# Nanobody mutations against a Campylobacter 4'-phosphopantetheinyl transferase superfamily protein

The target was a 4'-phosphopantetheinyl transferase superfamily protein from Campylobacter.

Target sequence: MKVVLLKTLRYKPGLKIAFKRLDKKDKNRVKRSPNLLDNPNFIASRILKKQVRSKRVCISHKDGFCVLACSAKNLGVDVEALKDRDFDKFAQICFTDTEKEFLKNSCEKKLDFYKIFTTKEALIKCRNLTFADFKKVSFFDKGFIKTHFLKDDFMITLVLSTR

Starting nanobody (VHH), numbered sequentially rather than by an antibody scheme: QVQLVETGGGLVQAGGSLRLSCAASGNTSRIFVTGWYRQAPGKQRELVAAIYIDGSIKYADSVQGRFTISRDNAKNAVYLQMNSLTPEDTAVYFCNANKLSRSRWMELYSYWGQGTQVTVSS

Co-folded model of the target and the binder:
Amino acid sequence: MKVVLLKTLRYKPGLKIAFKRLDKKDKNRVKRSPNLLDNPNFIASRILKKQVRSKRVCISHKDGFCVLACSAKNLGVDVEALKDRDFDKFAQICFTDTEKEFLKNSCEKKLDFYKIFTTKEALIKCRNLTFADFKKVSFFDKGFIKTHFLKDDFMITLVLSTR
Amino acid sequence: QVQLVETGGGLVQAGGSLRLSCAASGNTSRIFVTGWYRQAPGKQRELVAAIYIDGSIKYADSVQGRFTISRDNAKNAVYLQMNSLTPEDTAVYFCNANKLSRSRWMELYSYWGQGTQVTVSS
């Protein structure tokens, strides 16, 4: 049985994390860049990290909204704010032919764009790939469980390998 | 913040060959695709060949088998080898690169070279 823990946190003014509560790696980062203690994404992500003990953690954040997922198996998570943009221009350059056709025929183009995009990003994380593989991975790739959540105008996508 | 410089254009007889070069400079990180477009007088600019960051390649049907795109990552250069040229290949050839912004995720920035004239005489 695959068990996935998913946690979210939206940064709000007044949230803080104390320097002394950071691990050694993050203490060194803050010493080099003290403004990190005021960074919404850093604060939210480190608060979430302290709530879990798992070694297999994937974090994504956008605009002060942070998502943490963990499991005993390889997984990927991605979060994006639902914003209007030229979806067809981006897809024409960066999506596979199958994904472009799916988007062209979509009745919910904005939502389907973000489902495709966040799935491709989550797949890259799940498979330990890089940005260079973005066009090659596909929303339609088999062998993965793909789950989409909407929260506070954010698309959250979780990908878990079925192996 | 990316500059593209084309070289290698010129006059060539039908059946001949040319090799175009596109050198990229500036902040070339996150370039997702680099390619060649061409525009003949009175026509729309059309894709000729593109090479993606993952190494995959796309050709226009009209040049398939005659043109070869290649990349040298050490030199930040992309090449177009054009063989078996015909007068219909006469055009201005433009190098194009599309880069993903790190600070504005999902924004594409498109960069163009100045163009280089290729003229194929019969």
């Amino acid at each position: 049985m695959k068990v996935v823990l998913l946690k979210t946190l939206r940064y709000k003014p007044g949230l803080k994390i104390a320097f002394k509560r950071l691990d050694k790696k993050d203490k060194n980062r803050v010493k080099r860049s003290p403004n990190l203690l005021d960074n919404p994404n850093f604060i939210a992500s480190r608060i979430l990290k302290k709530q879990v003990r798992s070694k297999r953690v994937c974090i994504s954040h956008k605009d002060g909204f942070c998502v943490l997922a963990c499991s005993a198996k390889n997984l990927g998570v991605d979060v994006e704010a639902l914003k209007d943009r030229d979806f067809d221009k981006f897809a024409q350059i960066c999506f596979t032919d199958t994904e472009k056709e799916f988007l062209k025929n979509s009745c919910e183009k904005k939502l389907d764009f973000y489902k495709i995009f966040t799935t491709k990003e989550a797949l890259i994380k799940c498979r330990n790939l890089t940005f260079a593989d973005f066009k090659k991975v596909s929303f339609f790739d088999k062998g993965f469980i793909k789950t989409h959540f909407l929260k506070d105008d954010f698309m959250i996508t979780l990908v878990l390998s079925t192996r | 913040q990316v500059q593209l410089v084309e070289t290698g254009g010129g006059l060539v007889q039908a059946g001949g060959s040319l090799r175009l070069s596109c050198a990229a400079s500036g902040n070339t990180s996150r370039i997702f695709v680099t390619g060649w477009y061409r525009q003949a007088p009175g026509k729309q600019r059309e894709l000729v060949a593109a090479i993606y960051i993952d190494g995959s390649i796309k050709y226009a049907d009209s040049v398939q088998g005659r043109f070869t795109i290649s990349r040298d990552n050490a030199k930040n250069a992309v090449y177009l080898q054009m063989n078996s040229l015909t007068p219909e290949d006469t055009a201005v050839y433009f190098c194009n690169a599309n880069k993903l912004s790190r600070s504005r995720w999902m924004e594409l920035y498109s960069y163009w070279g100045q163009g280089t004239q290729v003229t194929v005489s019969s």

All structures and binding outcomes described here were computed, not measured.

1. I53S + N98D was predicted to be deleterious relative to the starting design. In the nanobody, Ile53 of CDR2 had rested against target Phe131 and Ala132, while Asn98 of CDR3 had only grazed target Ile93. The variant could not be placed reliably on the target. Losing a hydrophobic contact or putting a charge beside Ile93 could each have been costly, and neither mutation was kept.

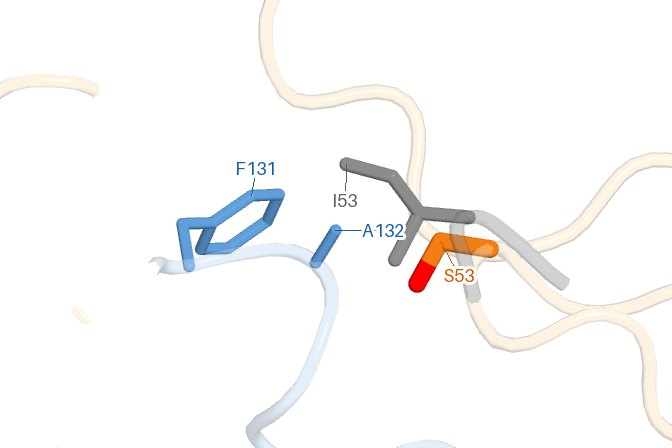
I53S beside target Phe131 and Ala132, with the old side chain in gray, the new one in orange and target residues in blue. Each close-up shows one of several predicted models, with close polar atoms joined by dashes; some don't hold up in repeat predictions, and the text doesn't count them.

2. F32I + M106D gave weaker predicted binding than the starting design. Phe32 in CDR1 had lain against target Ile93, Cys94, Phe131, Phe134 and Lys135, and Met106 in CDR3 against target Arg85, Phe113 and Phe117. No dependable model of the new complex emerged. Both sites were largely nonpolar, so removing a ring from one and bringing a carboxylate into the other were both plausible causes.

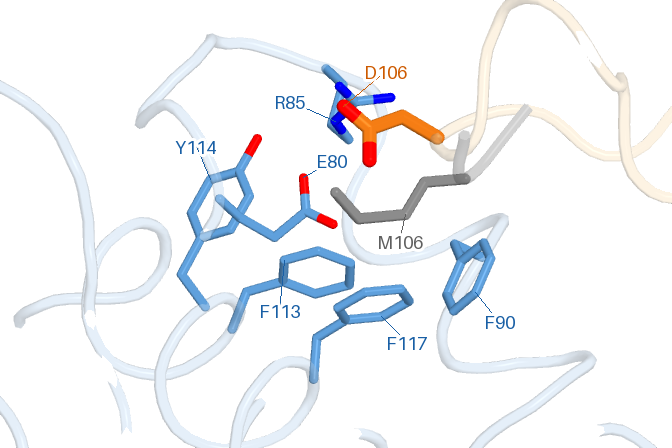
M106D, overlaid on the earlier design's pose, with target Glu80, Arg85, Phe90, Phe113, Tyr114 and Phe117.

3. The L100W variant was expected to be a weaker binder than the starting design. Leu100 in CDR3 had contacted target Phe90 and Phe131, and with tryptophan there the binding mode became uncertain. The fused rings may have been too bulky, or unsuitably shaped, for the space by those phenylalanines.

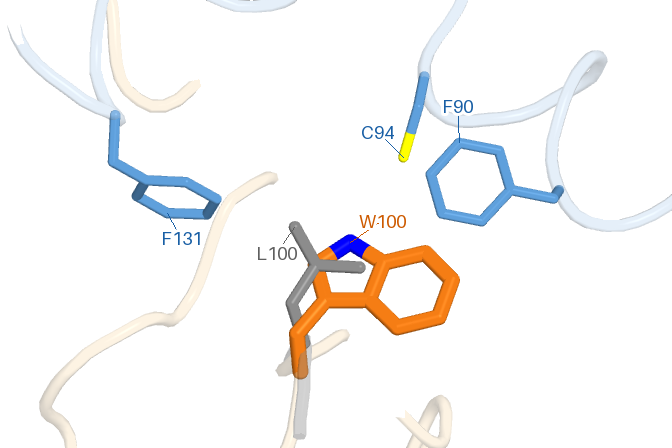
L100W, superimposed on the earlier design's pose, with target Phe90, Cys94 and Phe131.

4. With Y52L + E107D, predicted binding was weaker than for the starting design. Tyr52 in CDR2 had leaned on target Lys135, whereas Glu107 in CDR3 had scarcely reached target Arg85. The new contacts could not be established. An aromatic face suits the long aliphatic stem of a lysine, so its loss may have mattered, but the two mutations were not tested separately.

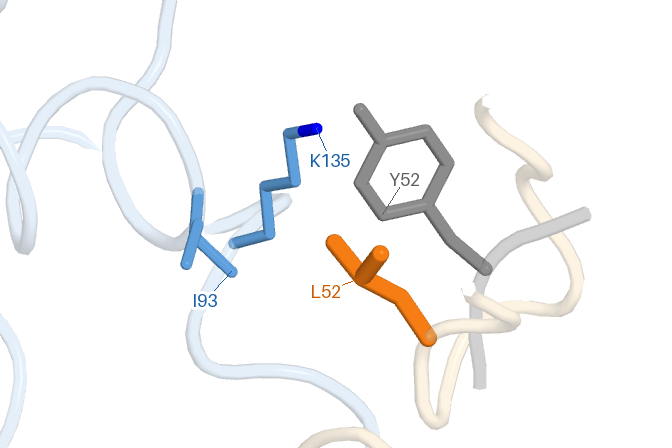
Y52L with target Ile93 and Lys135.

5. R30G + I57T was predicted to be deleterious, leaving the starting design in place. Arg30 in CDR1 had lain against target Phe131, while Ile57 in CDR2 had no consistent partner on the target. The variant had no well-defined placement. Glycine may have both removed the Phe131 contact and loosened CDR1, although an indirect effect of I57T could not be excluded.

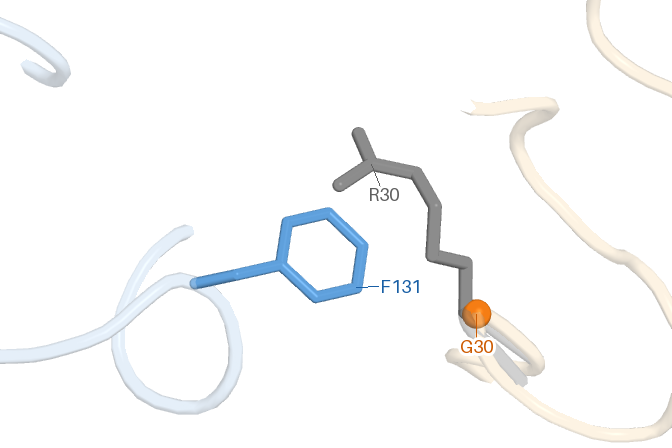
R30G, overlaid on the earlier design's pose, with target Phe131.

6. F32D alone was expected to make a weaker binder than the starting design. It replaced the CDR1 ring that had touched target Ile93, Cys94, Phe131, Phe134 and Lys135, and the complex could no longer be modelled with confidence. A short, charged side chain probably could not cover this hydrophobic patch, even with a lysine nearby.

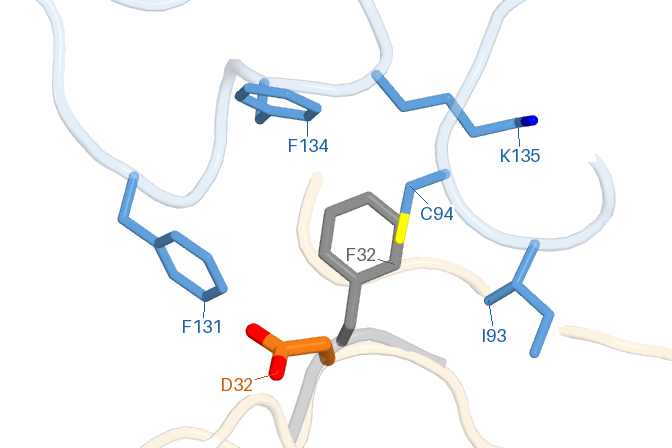
F32D, superimposed on the earlier design's pose, with target Ile93, Cys94, Phe131, Phe134 and Lys135.

7. M106L was predicted to be beneficial, and the variant became the best design so far. Like methionine, the nanobody's Leu106 contacted target Arg85, Phe113 and Phe117, but it also reached Phe90 and formed a backbone hydrogen bond to Arg85. The branched, less flexible side chain may have fitted this aromatic cluster more snugly. Elsewhere, nanobody Asp54 gained a contact with target Lys135, and nanobody Arg102 gained a salt bridge to target Asp78 while approaching the like-charged Lys62.

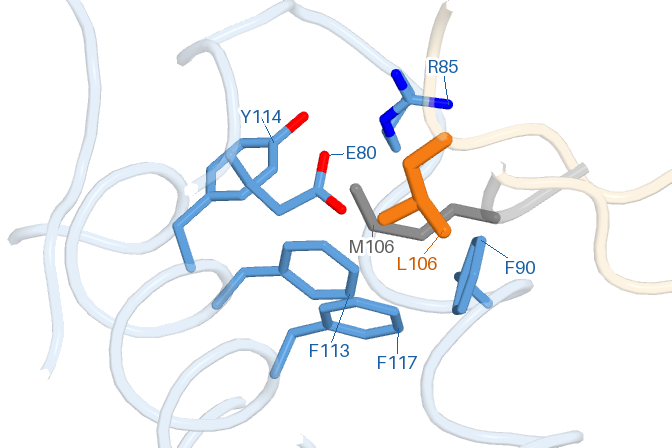
M106L among target Glu80, Arg85, Phe90, Phe113, Tyr114 and Phe117.

8. Adding F32Y + R102A made predicted binding far weaker than for the M106L design. Arg102 in CDR3 had formed salt bridges with target Asp78, Glu80 and Glu121, touched Phe117 and made a backbone hydrogen bond to Lys62. Alanine could not pair with those acids, and tyrosine added a hydroxyl to the nanobody ring facing target Ile93, Cys94 and Phe134. Either change might explain the result, as no trustworthy structure was obtained.

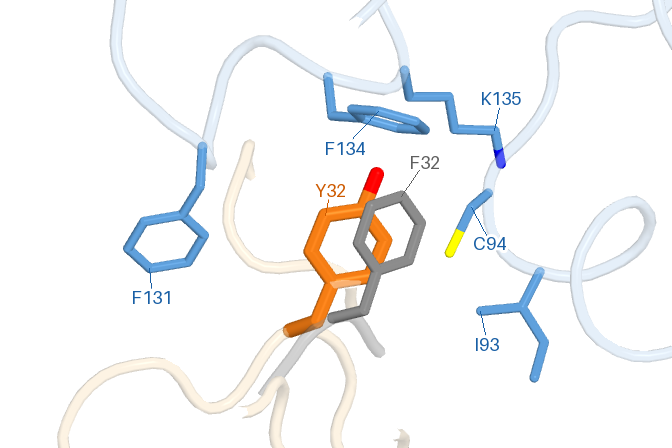
F32Y with target Ile93, Cys94, Phe131, Phe134 and Lys135.

9. The Y52W + R104D variant was expected to be a stronger binder, and both mutations were carried forward with M106L. Trp52 in CDR2 kept the contact with target Lys135 and added a hydrogen bond to the backbone of target Ile93, presumably through its indole NH. In CDR3, Arg104 had paired with target Asp63, whereas Asp104 paired with target Lys62, though close to the like-charged Glu80. Nanobody Arg102 lost both its proximity to target Lys62 and its bridge to Asp78, and nanobody Asp54 lost its contact with target Lys135. The gain could have come from the hydrogen bond, the rearranged charges or both.

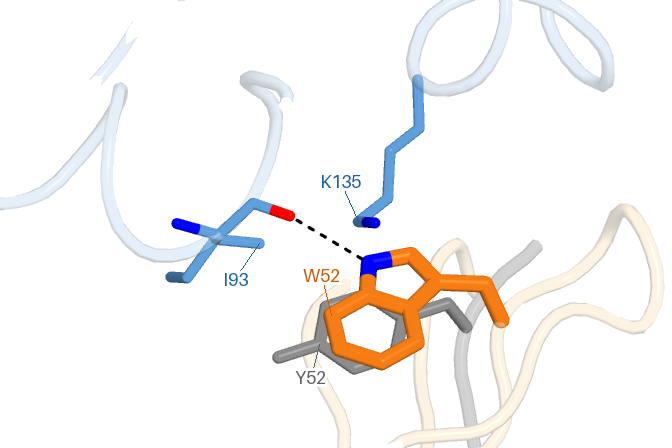
Y52W with target Ile93 and Lys135.

10. F32H + S56Y was predicted to be strongly deleterious against the best design so far. Nanobody Phe32 had been seated against target Ile93, Cys94, Phe134 and Lys135, and Ser56 in CDR2 had just brushed that lysine. The variant's position on the target was uncertain. Histidine's smaller, more polar ring probably suited the patch poorly, though the bulk added at position 56 may have contributed.

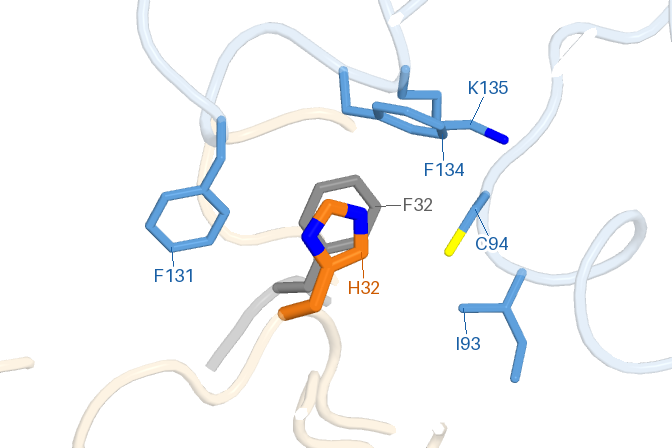
F32H with target Ile93, Cys94, Phe131, Phe134 and Lys135.

11. N98Y + L100F gave stronger predicted binding, and both CDR3 mutations joined the best design so far. Tyr98 contacted target Ile93, as Asn98 had. Leu100 had by this stage touched only target Phe131, whereas Phe100 also reached Phe90, Cys94 and Phe134. This suggested that a single ring filled a space that tryptophan had not suited in variant 3. However, the surrounding design had changed since then, and Tyr98 may have shared in the gain.

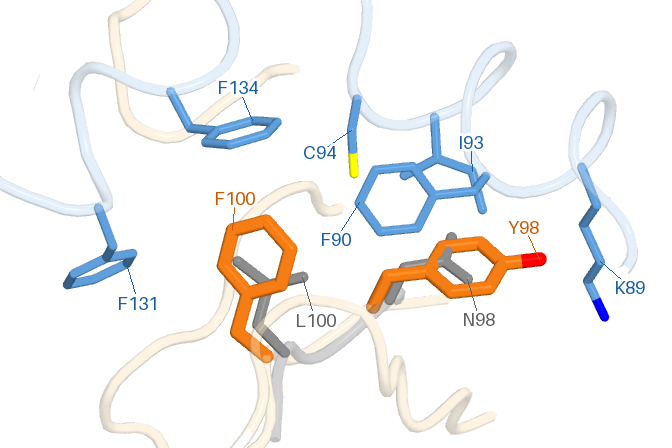
L100F and N98Y with target Lys89, Phe90, Ile93, Cys94, Phe131 and Phe134.

12. S56E was predicted to be neutral and was not kept. Where the nanobody's Ser56 had hardly met target Lys135, Glu56 formed a salt bridge with it. The attraction may have been offset by the cost of desolvating and ordering two flexible, charged side chains.

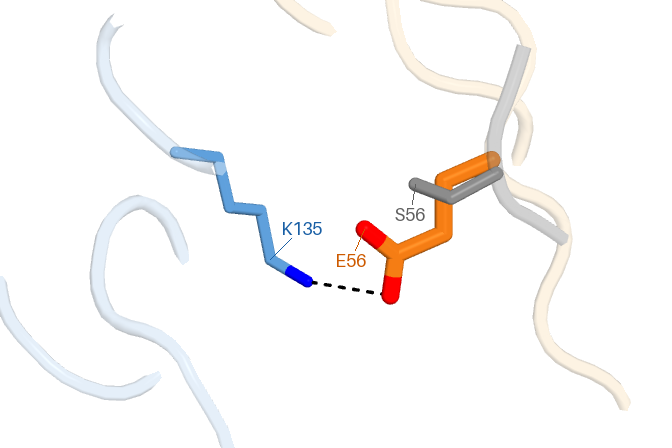
S56E beside target Lys135.

13. With D104W + W105V, the nanobody was expected to be a weaker binder than the best design so far. Trp105 in CDR3 had spanned target Phe117, Glu121, Ile124, Phe131 and Phe134, but valine made only glancing contact with the first two. Nanobody Trp104 touched target Glu121 and Ile124, giving up the aspartate's salt bridge to Lys62, and nanobody Phe100 lost contact with target Phe134. A tryptophan one position earlier apparently could not make up for these losses.

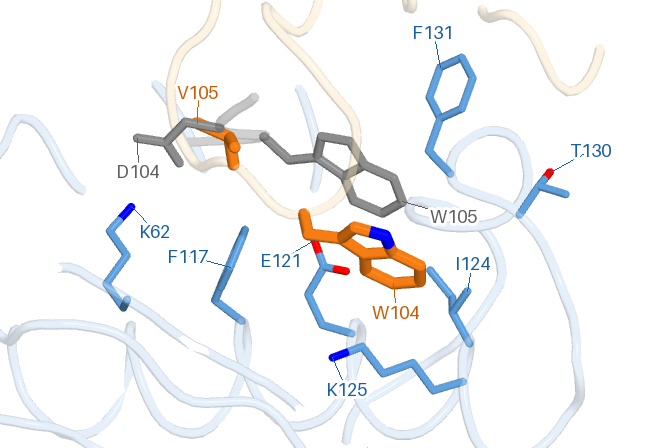
W105V and D104W with target Lys62, Phe117, Glu121, Ile124, Lys125, Thr130 and Phe131.

14. L106E + E107Q weakened predicted binding and was set aside. Nanobody Glu106 formed salt bridges with target Lys62 and Arg85 and still touched Phe117, but it sat near the like-charged Glu80 and lacked leucine's contacts with Phe90 and Phe113. Nanobody Gln107 only skimmed target Arg85, where glutamate had made no steady contact. The nanobody's Phe100 and Trp105 both lost target Phe134, and Trp105 also lost Ile124. The new ion pairs seemed insufficient to replace the hydrophobic packing.

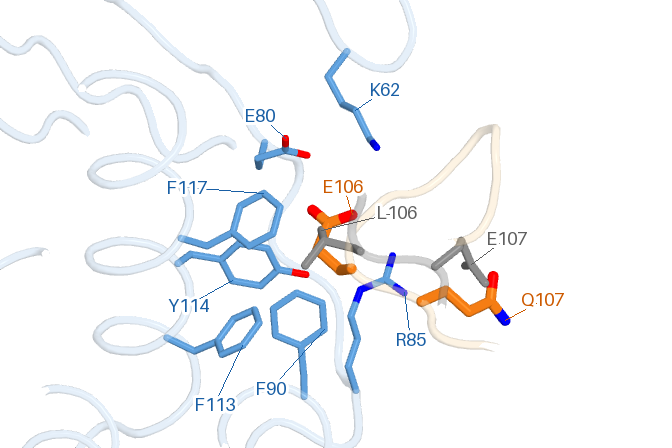
L106E and E107Q with target Lys62, Glu80, Arg85, Phe90, Phe113, Tyr114 and Phe117.

15. F32L + L108I was predicted to be deleterious relative to the best design so far. Nanobody Leu32 barely reached target Ile93 and Cys94 and lost the phenylalanine's contacts with Phe134 and Lys135. In CDR3, Leu108 had touched target Phe90, Ile93 and Cys94, but Ile108 retained only Phe90. Both mutations preserved hydrophobicity, which suggested that reach and shape also mattered around this target helix.

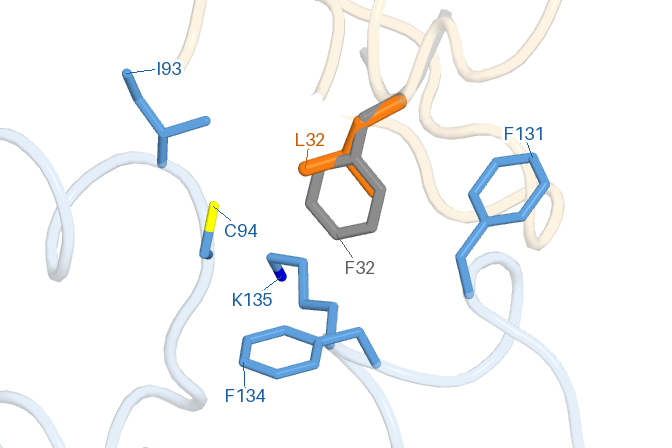
F32L with target Ile93, Cys94, Phe131, Phe134 and Lys135.

16. S56R left predicted binding about the same and was not carried forward. Nanobody Arg56 lay against target Lys135, which serine had only grazed. Since glutamate had also been neutral, charge at this position appeared to matter little.

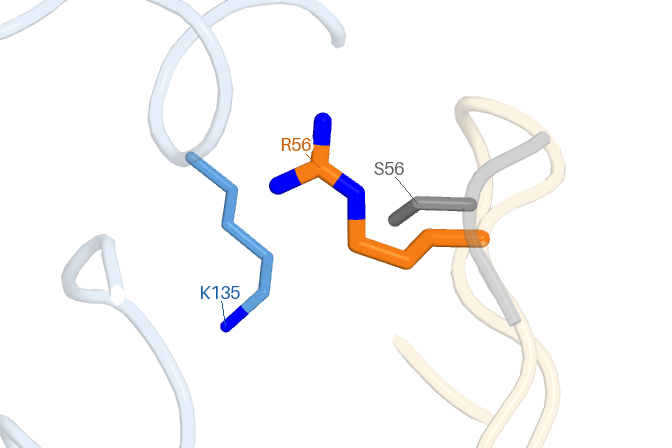
S56R beside target Lys135.

17. The I53W + L106M variant was expected to be a weaker binder than the best design so far. Nanobody Trp53 kept target Ala132 but lost isoleucine's contact with Phe131. Nanobody Met106 retained all of leucine's partners and added target Tyr114, so its own contacts did not explain the decline, although the reversion undid a change favored in variant 7. Elsewhere, nanobody Arg30 and Phe100 lost target Phe131 and Phe134, respectively, and nanobody Asp104 switched its salt bridge from target Lys62 to Arg85. Looser packing around those phenylalanines was one possible cause.

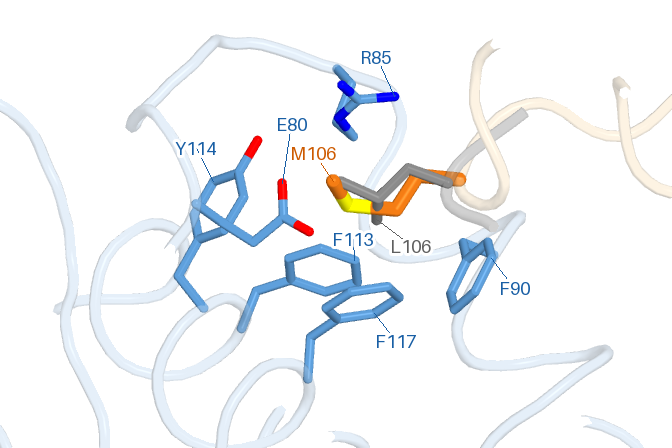
L106M among target Glu80, Arg85, Phe90, Phe113, Tyr114 and Phe117.

18. For K58V + L108A, predicted binding was far weaker than for the best design so far. Lys58 in CDR2 had been near the like-charged target Lys100, and Leu108 in CDR3 had covered target Phe90, Ile93 and Cys94. No reliable arrangement was found for the variant. Relieving a repulsion would not ordinarily hurt, so truncating the leucine seemed the likelier cause, but it was not tested alone.

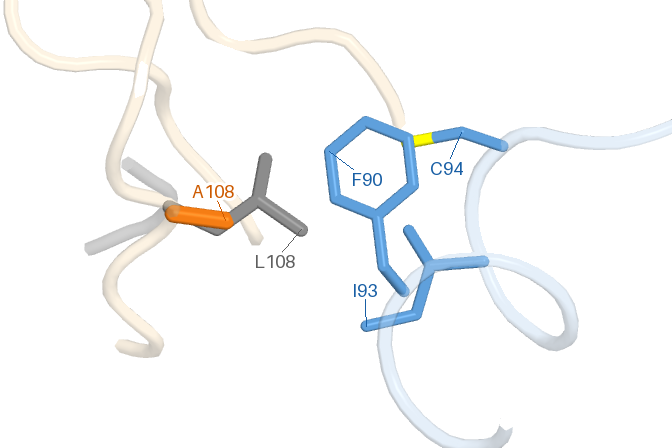
L108A, overlaid on the earlier design's pose, with target Phe90, Ile93 and Cys94.

The best design overall was variant 11, carrying Y52W + N98Y + L100F + R104D + M106L. It was expected to be a far stronger binder than the starting design, and its interface was modelled with moderate confidence.

Final sequence: QVQLVETGGGLVQAGGSLRLSCAASGNTSRIFVTGWYRQAPGKQRELVAAIWIDGSIKYADSVQGRFTISRDNAKNAVYLQMNSLTPEDTAVYFCNAYKFSRSDWLELYSYWGQGTQVTVSS

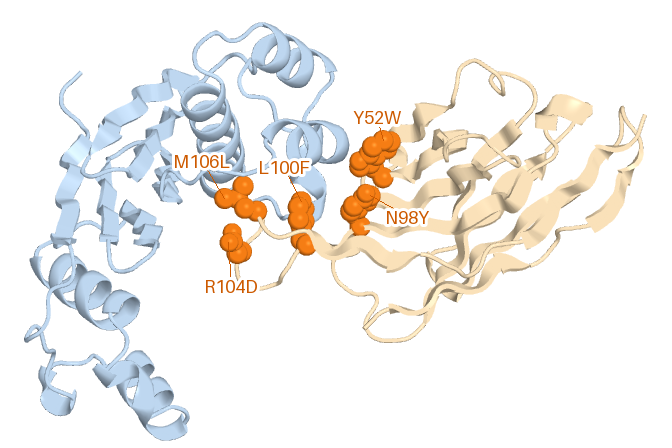
The whole final complex, with the target in pale blue, the nanobody in pale orange and the side chains that differ from the start as orange spheres.

Overall, the predictions favored well-fitted hydrophobic side chains over the target's helical surface at Phe90, Ile93, Cys94, Phe113, Phe117, Phe131 and Phe134. The nanobody covered it with aromatic rings at Phe32, Phe100 and Trp105 and leucines at 106 and 108, supported by Arg30, Ile53 and Tyr98. The favored polar features were a hydrogen bond from nanobody Trp52 to the target's Ile93 backbone and an acid at nanobody position 104 facing target Lys62. Of the retained mutations, only M106L was assessed alone, so the others were supported only as pairs.

The predictions argued against aspartate at nanobody position 32 and tryptophan at 100. Paired mutations also cautioned against other replacements of Phe32, acids at 106, smaller side chains at 30, 52, 102 and 105, and changes of size or branching at 53 and 108. Position 56 tolerated either charge without predicted benefit, and preserving nonpolar packing was favored over trading it for salt bridges.